# Substitutions in a nanobody against a marine sediment protein

The target is a peptidase M28 domain-containing protein from a marine sediment metagenome, and the sequence used here may be just one domain of it.

Target sequence: MTTKYILEGKTPKPVDNILEWGRWFETADRKVAYTKMWLDVNVSTVFLGLDHSFGRGTPILFETMIFGGKQDDYQERYHTWEEAEVGHKQACILSEGNFFEFLYTLLKVAFGPRAKKGD

The site spans a helix carrying target residues W21, F25 and E26, the loop around D29 and R30, and strands bearing Y34, V46, M65 and F67. L48, L50, H52, D72 and D73 lie in or beside further loops.

The binder is a 125-residue nanobody, numbered sequentially rather than by an antibody scheme.

Starting design: QVQLVESGGGSVQAGGSLRLSCAASGKIYRNSTIGWFRQAPGKEREGVAALLREDGLTYYADSVKGRFTVSLDNAKNTVYLQMNSLKPEDTALYYCAASPGSAHRLRDDENYQYWGQGTQVTVSA

This is the structural model for those sequences.
């Protein structure tokens, strides 16, 4: 049972030859999407190249992470490129809350009574 | 915020060995990619080796395969580059770099967000 995959276009293909996999992996562009958000928050979605189900069911081959903000260390994994694209957009939407929370905090400081704890 | 500090550089004769260390402080993500890069005078910076932390996978430039080995000490949050059978053409300023997650292209320096100050390696004939 192979745990190694390459991409042909957007389609994961299993490979048995570890040398073939290694050569592809060394130089491949594994990016599905990368989005820089406000306040130093970044959302990154990549092809993993290894099956993170480790042979237990449908291969898990894609991953989104959020770096920074309230969702720092967010991790979601997917089976297909298309699921990863959807997941990436969902992660971006989730991380937009950091900006709106910042803006809400600014408005509270500018116009409201002094908040006991920050938002 | 991640800070990276290289150490272990120095001067050695051809055929010798050195071990570089890259100590990381701050938040290091489980699936971080750690890369080693080098820049010789008058040349562009090039990727030398990389380690995918979660999987333990390692990659090397063709010019160093079989001579250089990257390893990780999770307890010390430190990545090492063991350099054996050194040649004068290995003379360069060596940097470690980190991507917060899996670097999209392992040998492309623009995929790494955090960088150390560099440590000099000089190999004499």
């Amino acid at each position: 049972m192979t745990t190694k995959y390459i991409l042909e276009g957007k389609t994961p293909k299993p490979v048995d030859n570890i040398l073939e996999w290694g050569r592809w992996f060394e130089t491949a562009d594994r990016k599905v999407a990368y989005t820089k958000m406000w306040l130093d928050v970044n959302v990154s979605t990549v092809f993993l190249g290894l099956d993170h189900s480790f042979g237990r069911g449908t291969p898990i081959l894609f991953e989104t992470m959020i770096f920074g903000g309230k969702q720092d260390d967010y991790q979601e994994r997917y089976h297909t490129w298309e699921e990863a694209e959807v997941g990436h957009k969902q992660a971006c939407i989730l991380s937009e809350g950091n900006f709106f929370e910042f803006l809400y905090t600014l408005l509270k400081v500018a116009f409201g009574p002094r908040a006991k704890k920050g938002d | 915020q991640v800070q990276l500090v290289e150490s272990g550089g120095g001067s050695v004769q051809a055929g010798g060995s050195l071990r570089l260390s890259c100590a990381a402080s701050g938040k290091i993500y489980r699936n971080s990619t750690i890369g080693w890069f080098r820049q010789a005078p008058g040349k562009e910076r090039e990727g030398v080796a990389a380690l995918l932390r979660e999987d333990g996978l390692t990659y090397y430039a063709d010019s160093v395969k079989g001579r250089f080995t990257v390893s990780l000490d999770n307890a010390k949050n430190t990545v090492y580059l063991q350099m054996n059978s050194l040649k004068p053409e290995d003379t360069a300023l060596y940097y470690c770099a980190a991507s917060p997650g899996s670097a999209h292209r392992l040998r492309d320096d623009e995929n790494y967000q955090y960088w150390g100050q560099g440590t000099q390696v000089t190999v004499s004939a």

All structures and binding effects here are computed, and none is measured. Each trial starts from the best design so far and is compared with it. Substitutions always refer to the binder.

## Trial 1: Y29K/G101E

In CDR1, Y29 lies against target M65, F67, D72 and D73 and hydrogen-bonds to D72. G101 in CDR3 only grazes target F67.

Should Y29K/G101E be adopted, the target is predicted to be held far more weakly. No reliable pose emerges, so the new contacts are unknown and neither substitution can be singled out. The starting design stays.

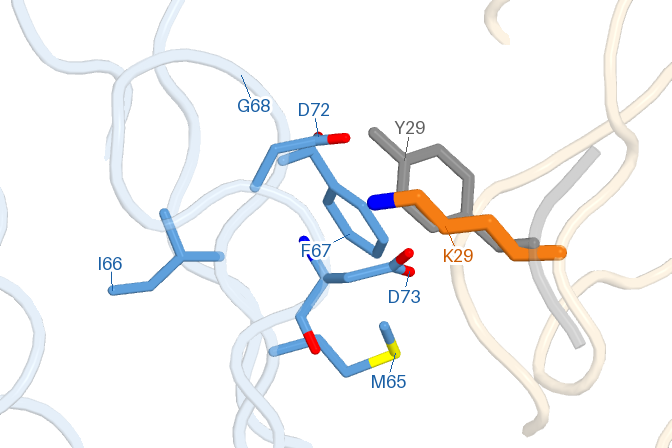
Y29K laid onto the earlier pose near target M65, F67, D72 and D73, with the old side chain gray, the new one orange and target residues blue. Here and below, any dashes link polar atoms that lie close in one sampled model; the text goes by what most predictions agree on, which may be fewer bonds.

## Trial 2: L106I

L106 in CDR3 rests on F25 of the target helix.

With L106I, the modelled complex seems more tightly bound. Isoleucine sits against target E26, and binder Q113 gains a hydrogen bond to target Y34. Branching closer to the backbone may suit the helix surface better. L106I is kept.

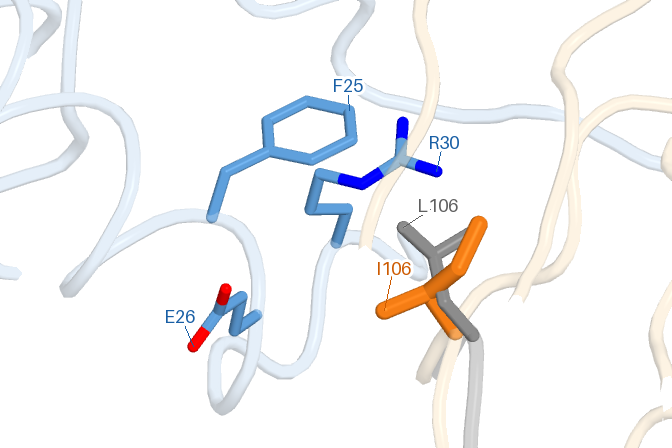
L106I with target F25, E26 and R30.

## Trial 3: P100N

P100 in CDR3 leans on target F67.

Predicted affinity after P100N improves. Asparagine also contacts F67, and the bond from binder Q113 to target Y34 disappears, so the contacts don't explain the gain. Removing proline's backbone constraint might help the loop settle. P100N is carried forward.

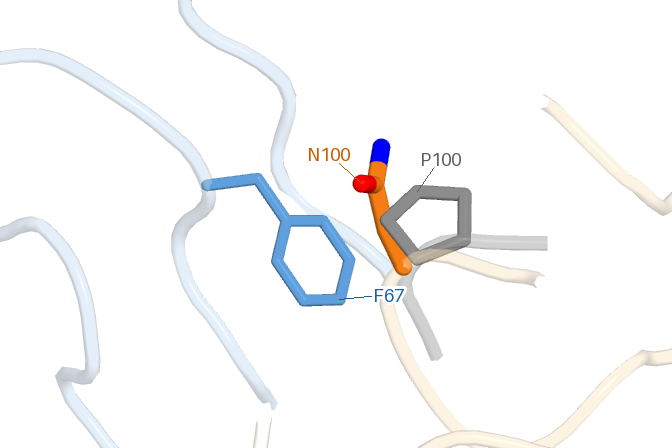
P100N beside target F67.

## Trial 4: L52I

L52 in CDR2 touches target F25.

Carrying L52I, the binder is expected to bind about like the best design so far. Isoleucine keeps the F25 contact, suggesting that either aliphatic shape serves here. L52 stays.

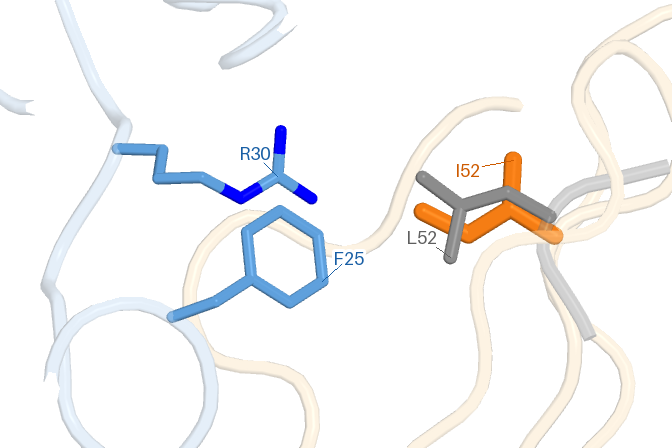
L52I with target F25 and R30.

## Trial 5: Y59F/S102H

Y59 in CDR2 lies against target E26, while S102 in CDR3 hydrogen-bonds to target R30.

Introducing Y59F/S102H greatly increases the computed affinity. F59 contacts target W21 and F25 as well as E26. H102 gives up the R30 bond and settles on target V46 and L48, while binder R107 loses contact with E26. Both new rings cover hydrophobic surface, a plausible source of the gain, though their shares can't be separated. Both are kept.

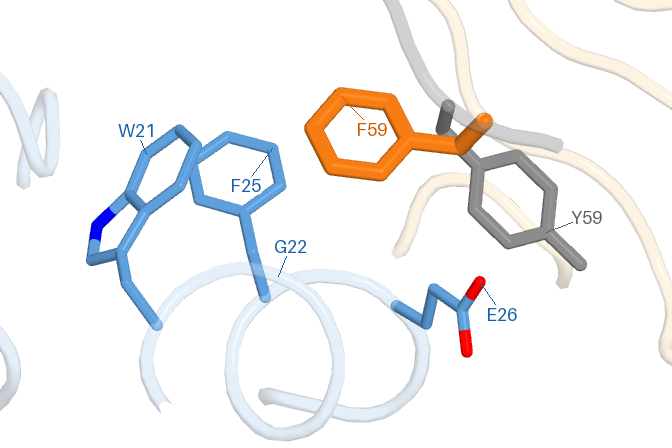
Y59F with target W21, G22, F25 and E26.

## Trial 6: D55E/H104F

D55 in CDR2 touches target L50 and hydrogen-bonds to target H52. H104 in CDR3 nestles against target K31, Y34 and V46, hydrogen-bonds to S44, and makes a backbone-to-backbone bond with R30.

The predicted effect of D55E/H104F on binding is roughly neutral. E55 keeps the aspartate's contacts and adds packing against H52. F104 keeps all but the S44 bond. Both swaps may be tolerated, or their effects may cancel. Neither is kept.

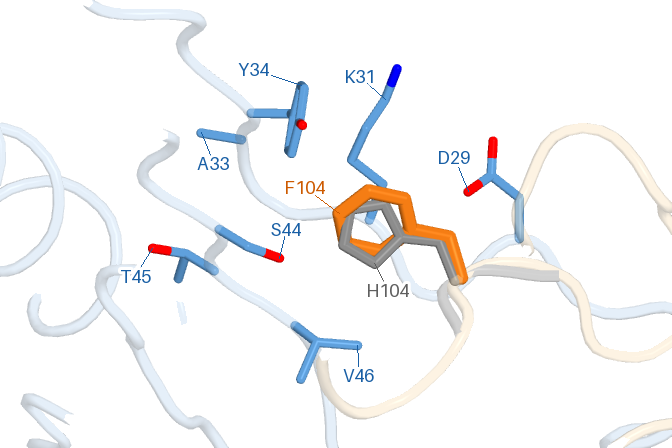
H104F among target K31, Y34, S44 and V46.

## Trial 7: H104F

Here H104, with its ring against target K31, Y34 and V46 and its bond to S44, is replaced alone.

Should H104F be adopted, the target is expected to be held about equally tightly. The packing and the R30 backbone bond survive, so the S44 bond looks dispensable while a ring fills this space. By inference, D55E also does little in the previous trial. H104 stays.

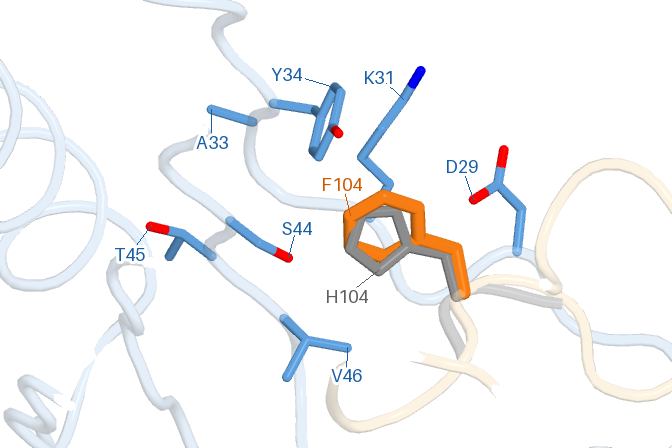
H104F with target D29, K31, Y34, S44 and V46.

## Trial 8: G101K

G101 has no side chain and only brushes target F67.

With G101K, the modelled complex seems far more loosely bound. Lysine reaches target Y34 and F67, but its neighbors rearrange: binder N100 loses F67, H104 loses Y34, and H102 leaves L48 for S44 and E63. A long side chain probably crowds the loop, which would also fit the G101E pair in trial 1. Glycine stays.

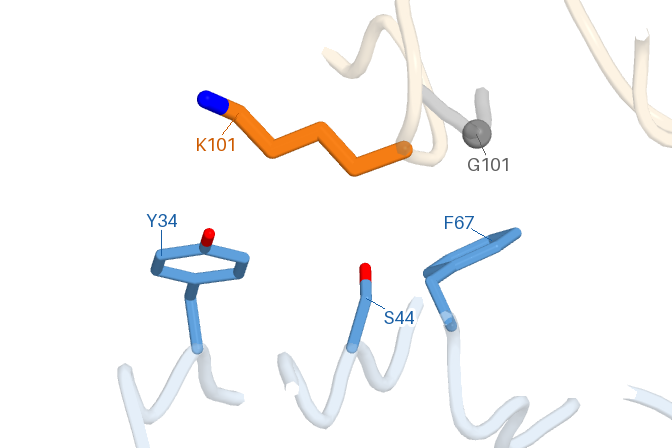
G101K near target Y34, S44 and F67, with the old binder laid onto the new pose.

## Trial 9: I106Y

In the best design so far, I106 rests on both F25 and E26 of the target.

Predicted affinity after I106Y is sharply reduced. Tyrosine touches E26 but loses F25. Its ring is probably too bulky for a spot that accommodates leucine and isoleucine. I106 stays.

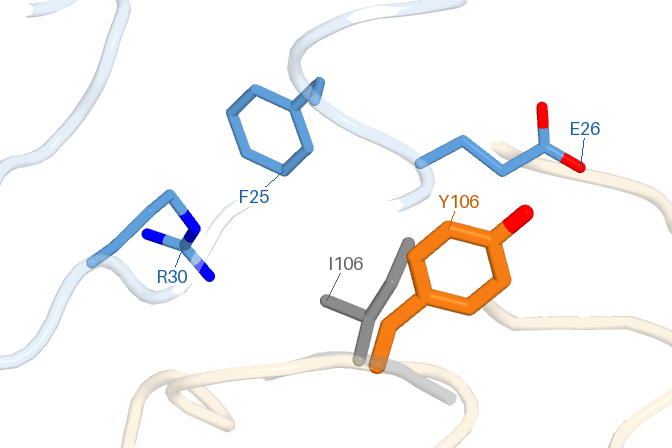
I106Y with target F25, E26 and R30.

## Trial 10: F59N

F59 covers target W21, F25 and E26.

Carrying F59N, the binder is predicted to bind far worse than the best design so far. Asparagine keeps E26 and hydrogen-bonds to the backbone of target G22, but gives up W21 and F25. Binder H102 also shifts from target L48 toward S44. The new bond apparently cannot replace the aromatic packing, and F59 stays.

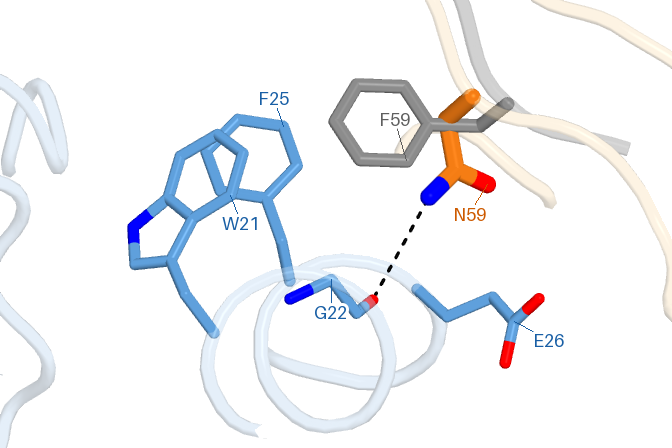
F59N with target W21, G22, F25 and E26.

## Trial 11: Y29D

Y29 spans target M65, F67, D72 and D73, with a hydrogen bond to D72.

Introducing Y29D decreases the computed affinity. Aspartate finds no stable contact, and the pose shifts. Binder K27 loses its salt bridges to target D72 and D73, and N31 its bond to E63, while CDR2 picks up target K4, I18 and W21. Losing the ring and bringing negative charge toward an acidic patch probably both hurt. Y29 stays.

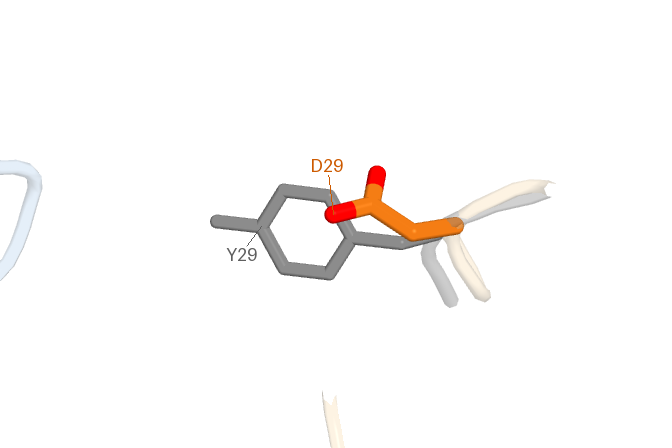
Y29D with the old binder laid onto the new pose and no target residue near enough to draw.

## Trial 12: D55W

D55 sits against target L50 and hydrogen-bonds to H52.

The predicted effect of D55W on binding is essentially nil. Tryptophan keeps the H52 bond and spreads over target F25, L48, L50 and H52, but binder L57 loses L50. The larger ring may partly just take over its neighbor's job. D55 stays.

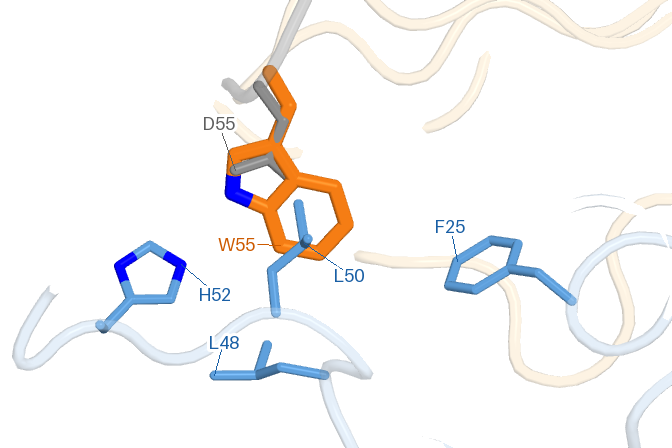
D55W with target F25, L48, L50 and H52.

## Trial 13: N31Q

N31 in CDR1 hydrogen-bonds to target E63.

Should N31Q be adopted, the target is predicted to be held about as tightly. The longer amide exchanges that bond for contact with target M65, apparently an even trade. N31 stays.

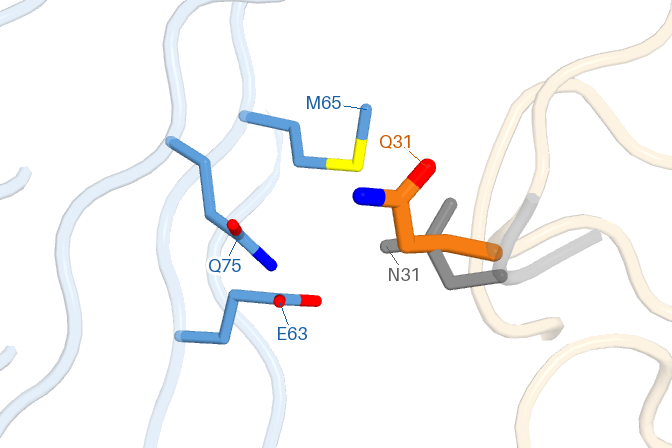
N31Q with target E63, M65 and Q75.

## Trial 14: N100P

N100 contacts target F67, and this substitution restores the starting residue.

With N100P, the modelled complex seems more loosely bound. Proline still touches F67, and binder H102 gains a hydrogen bond to target R30. The contacts again don't explain the result, but it agrees with trial 3. N100 stays.

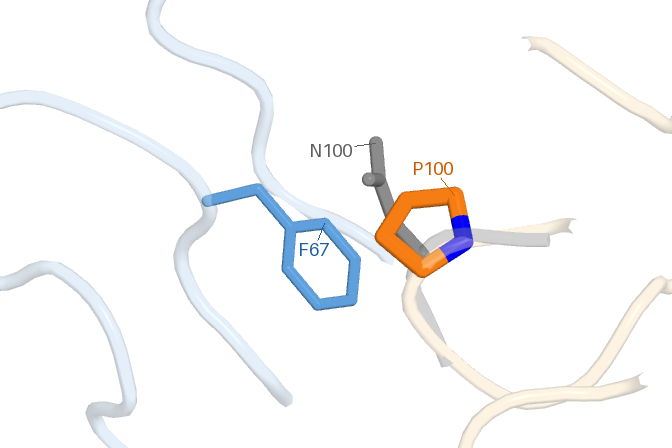
N100P beside target F67.

## Trial 15: H104D

H104 fills the space by target K31, Y34 and V46 and bonds to S44 and the R30 backbone.

Predicted affinity after H104D is reduced. Aspartate leaves Y34, S44 and V46 and bonds to the backbone of R30 and K31, close to the like charge of target D29. Binder R105 and I106 gain backbone bonds, but H102 loses target V46 and framework K65 loses its salt bridge to target E26. Since phenylalanine is tolerated, the missing ring and the repulsion are the likely costs. H104 stays.

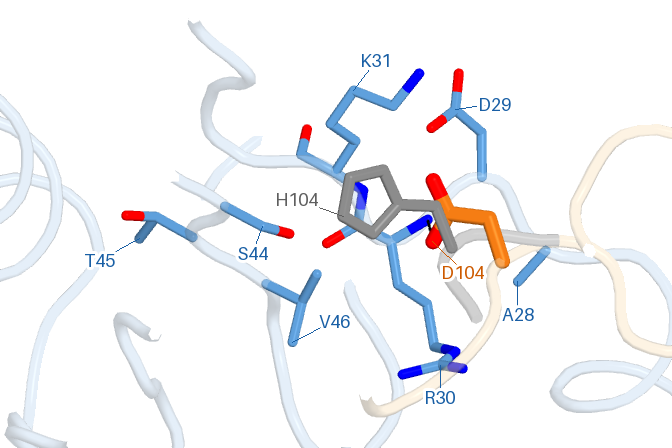
H104D with target D29, R30, K31, S44 and V46.

## Trial 16: N100I

N100 lies against the ring of target F67.

Carrying N100I, the binder is expected to bind worse than the best design so far. Isoleucine touches F67 too, so the contacts offer no explanation. Both proline and isoleucine restrict the backbone more than asparagine does, which might matter in this loop. N100 stays.

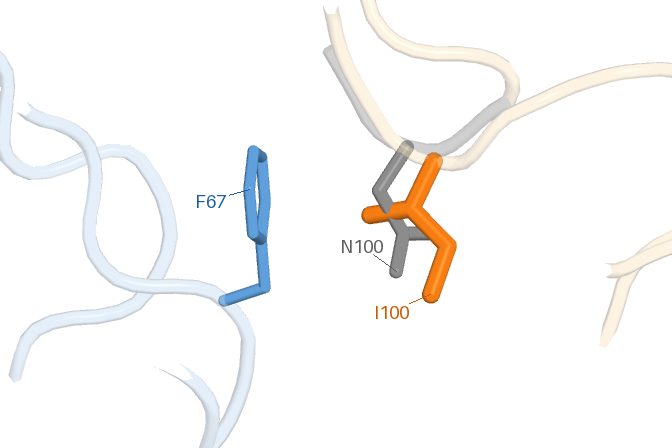
N100I beside target F67.

## Trial 17: Y29T

Y29 lays its ring along target M65, F67, D72 and D73 and bonds to D72.

Introducing Y29T decreases the computed affinity. Threonine only skims M65, F67 and D73 and loses the D72 bond. Because it is uncharged, lost reach and packing seem enough to hurt here, even without repulsion. Y29 stays.

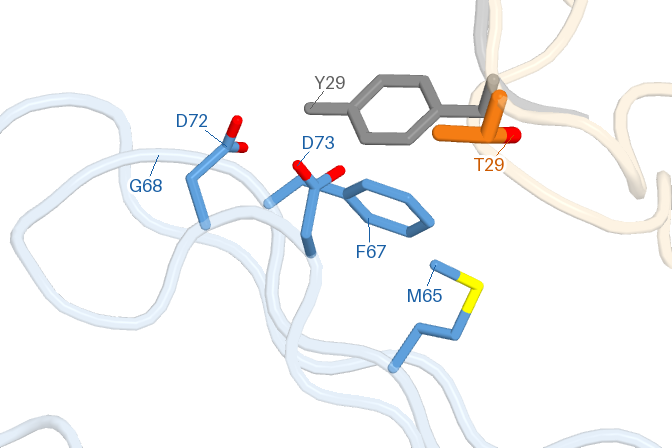
Y29T with target M65, F67, D72 and D73.

## The resulting design

The best design overall is the one from trial 5, carrying Y59F/P100N/S102H/L106I. It is predicted to bind far better than the start, and its interface is modelled with confidence.

Final design: QVQLVESGGGSVQAGGSLRLSCAASGKIYRNSTIGWFRQAPGKEREGVAALLREDGLTFYADSVKGRFTVSLDNAKNTVYLQMNSLKPEDTALYYCAASNGHAHRIRDDENYQYWGQGTQVTVSA

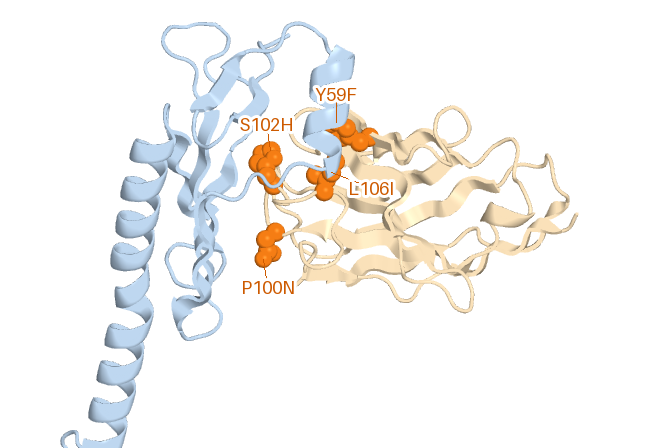
The whole final complex, with the target pale blue, the binder pale orange and side chains that differ from the start as orange spheres.

## What this target wants from a binder

The predictions favor hydrophobic cover for the target helix: phenylalanine at binder position 59 over W21 and F25, a compact isoleucine at 106, and leucine or isoleucine at 52. In CDR1 they favor tyrosine at 29, reaching across target M65 and F67 to D72.

In CDR3, they favor asparagine at 100, glycine at 101 and a ring, histidine or phenylalanine, at 104. Histidine at 102 covers target V46 and L48, though its predicted benefit is seen only together with Y59F. Positions 31 and 55 tolerate the alternatives tried.

Salt bridges join binder K27 to target D72 and D73, E54 to R77, K65 to E26 and R105 to D29, but none of these binder residues is substituted, so their importance is untested.

The predictions argue against small polar residues at 29 and 59, aspartate at 104, a long side chain at 101, tyrosine at 106, and proline or isoleucine at 100. In these models, new contacts bring little when they come at the expense of existing packing.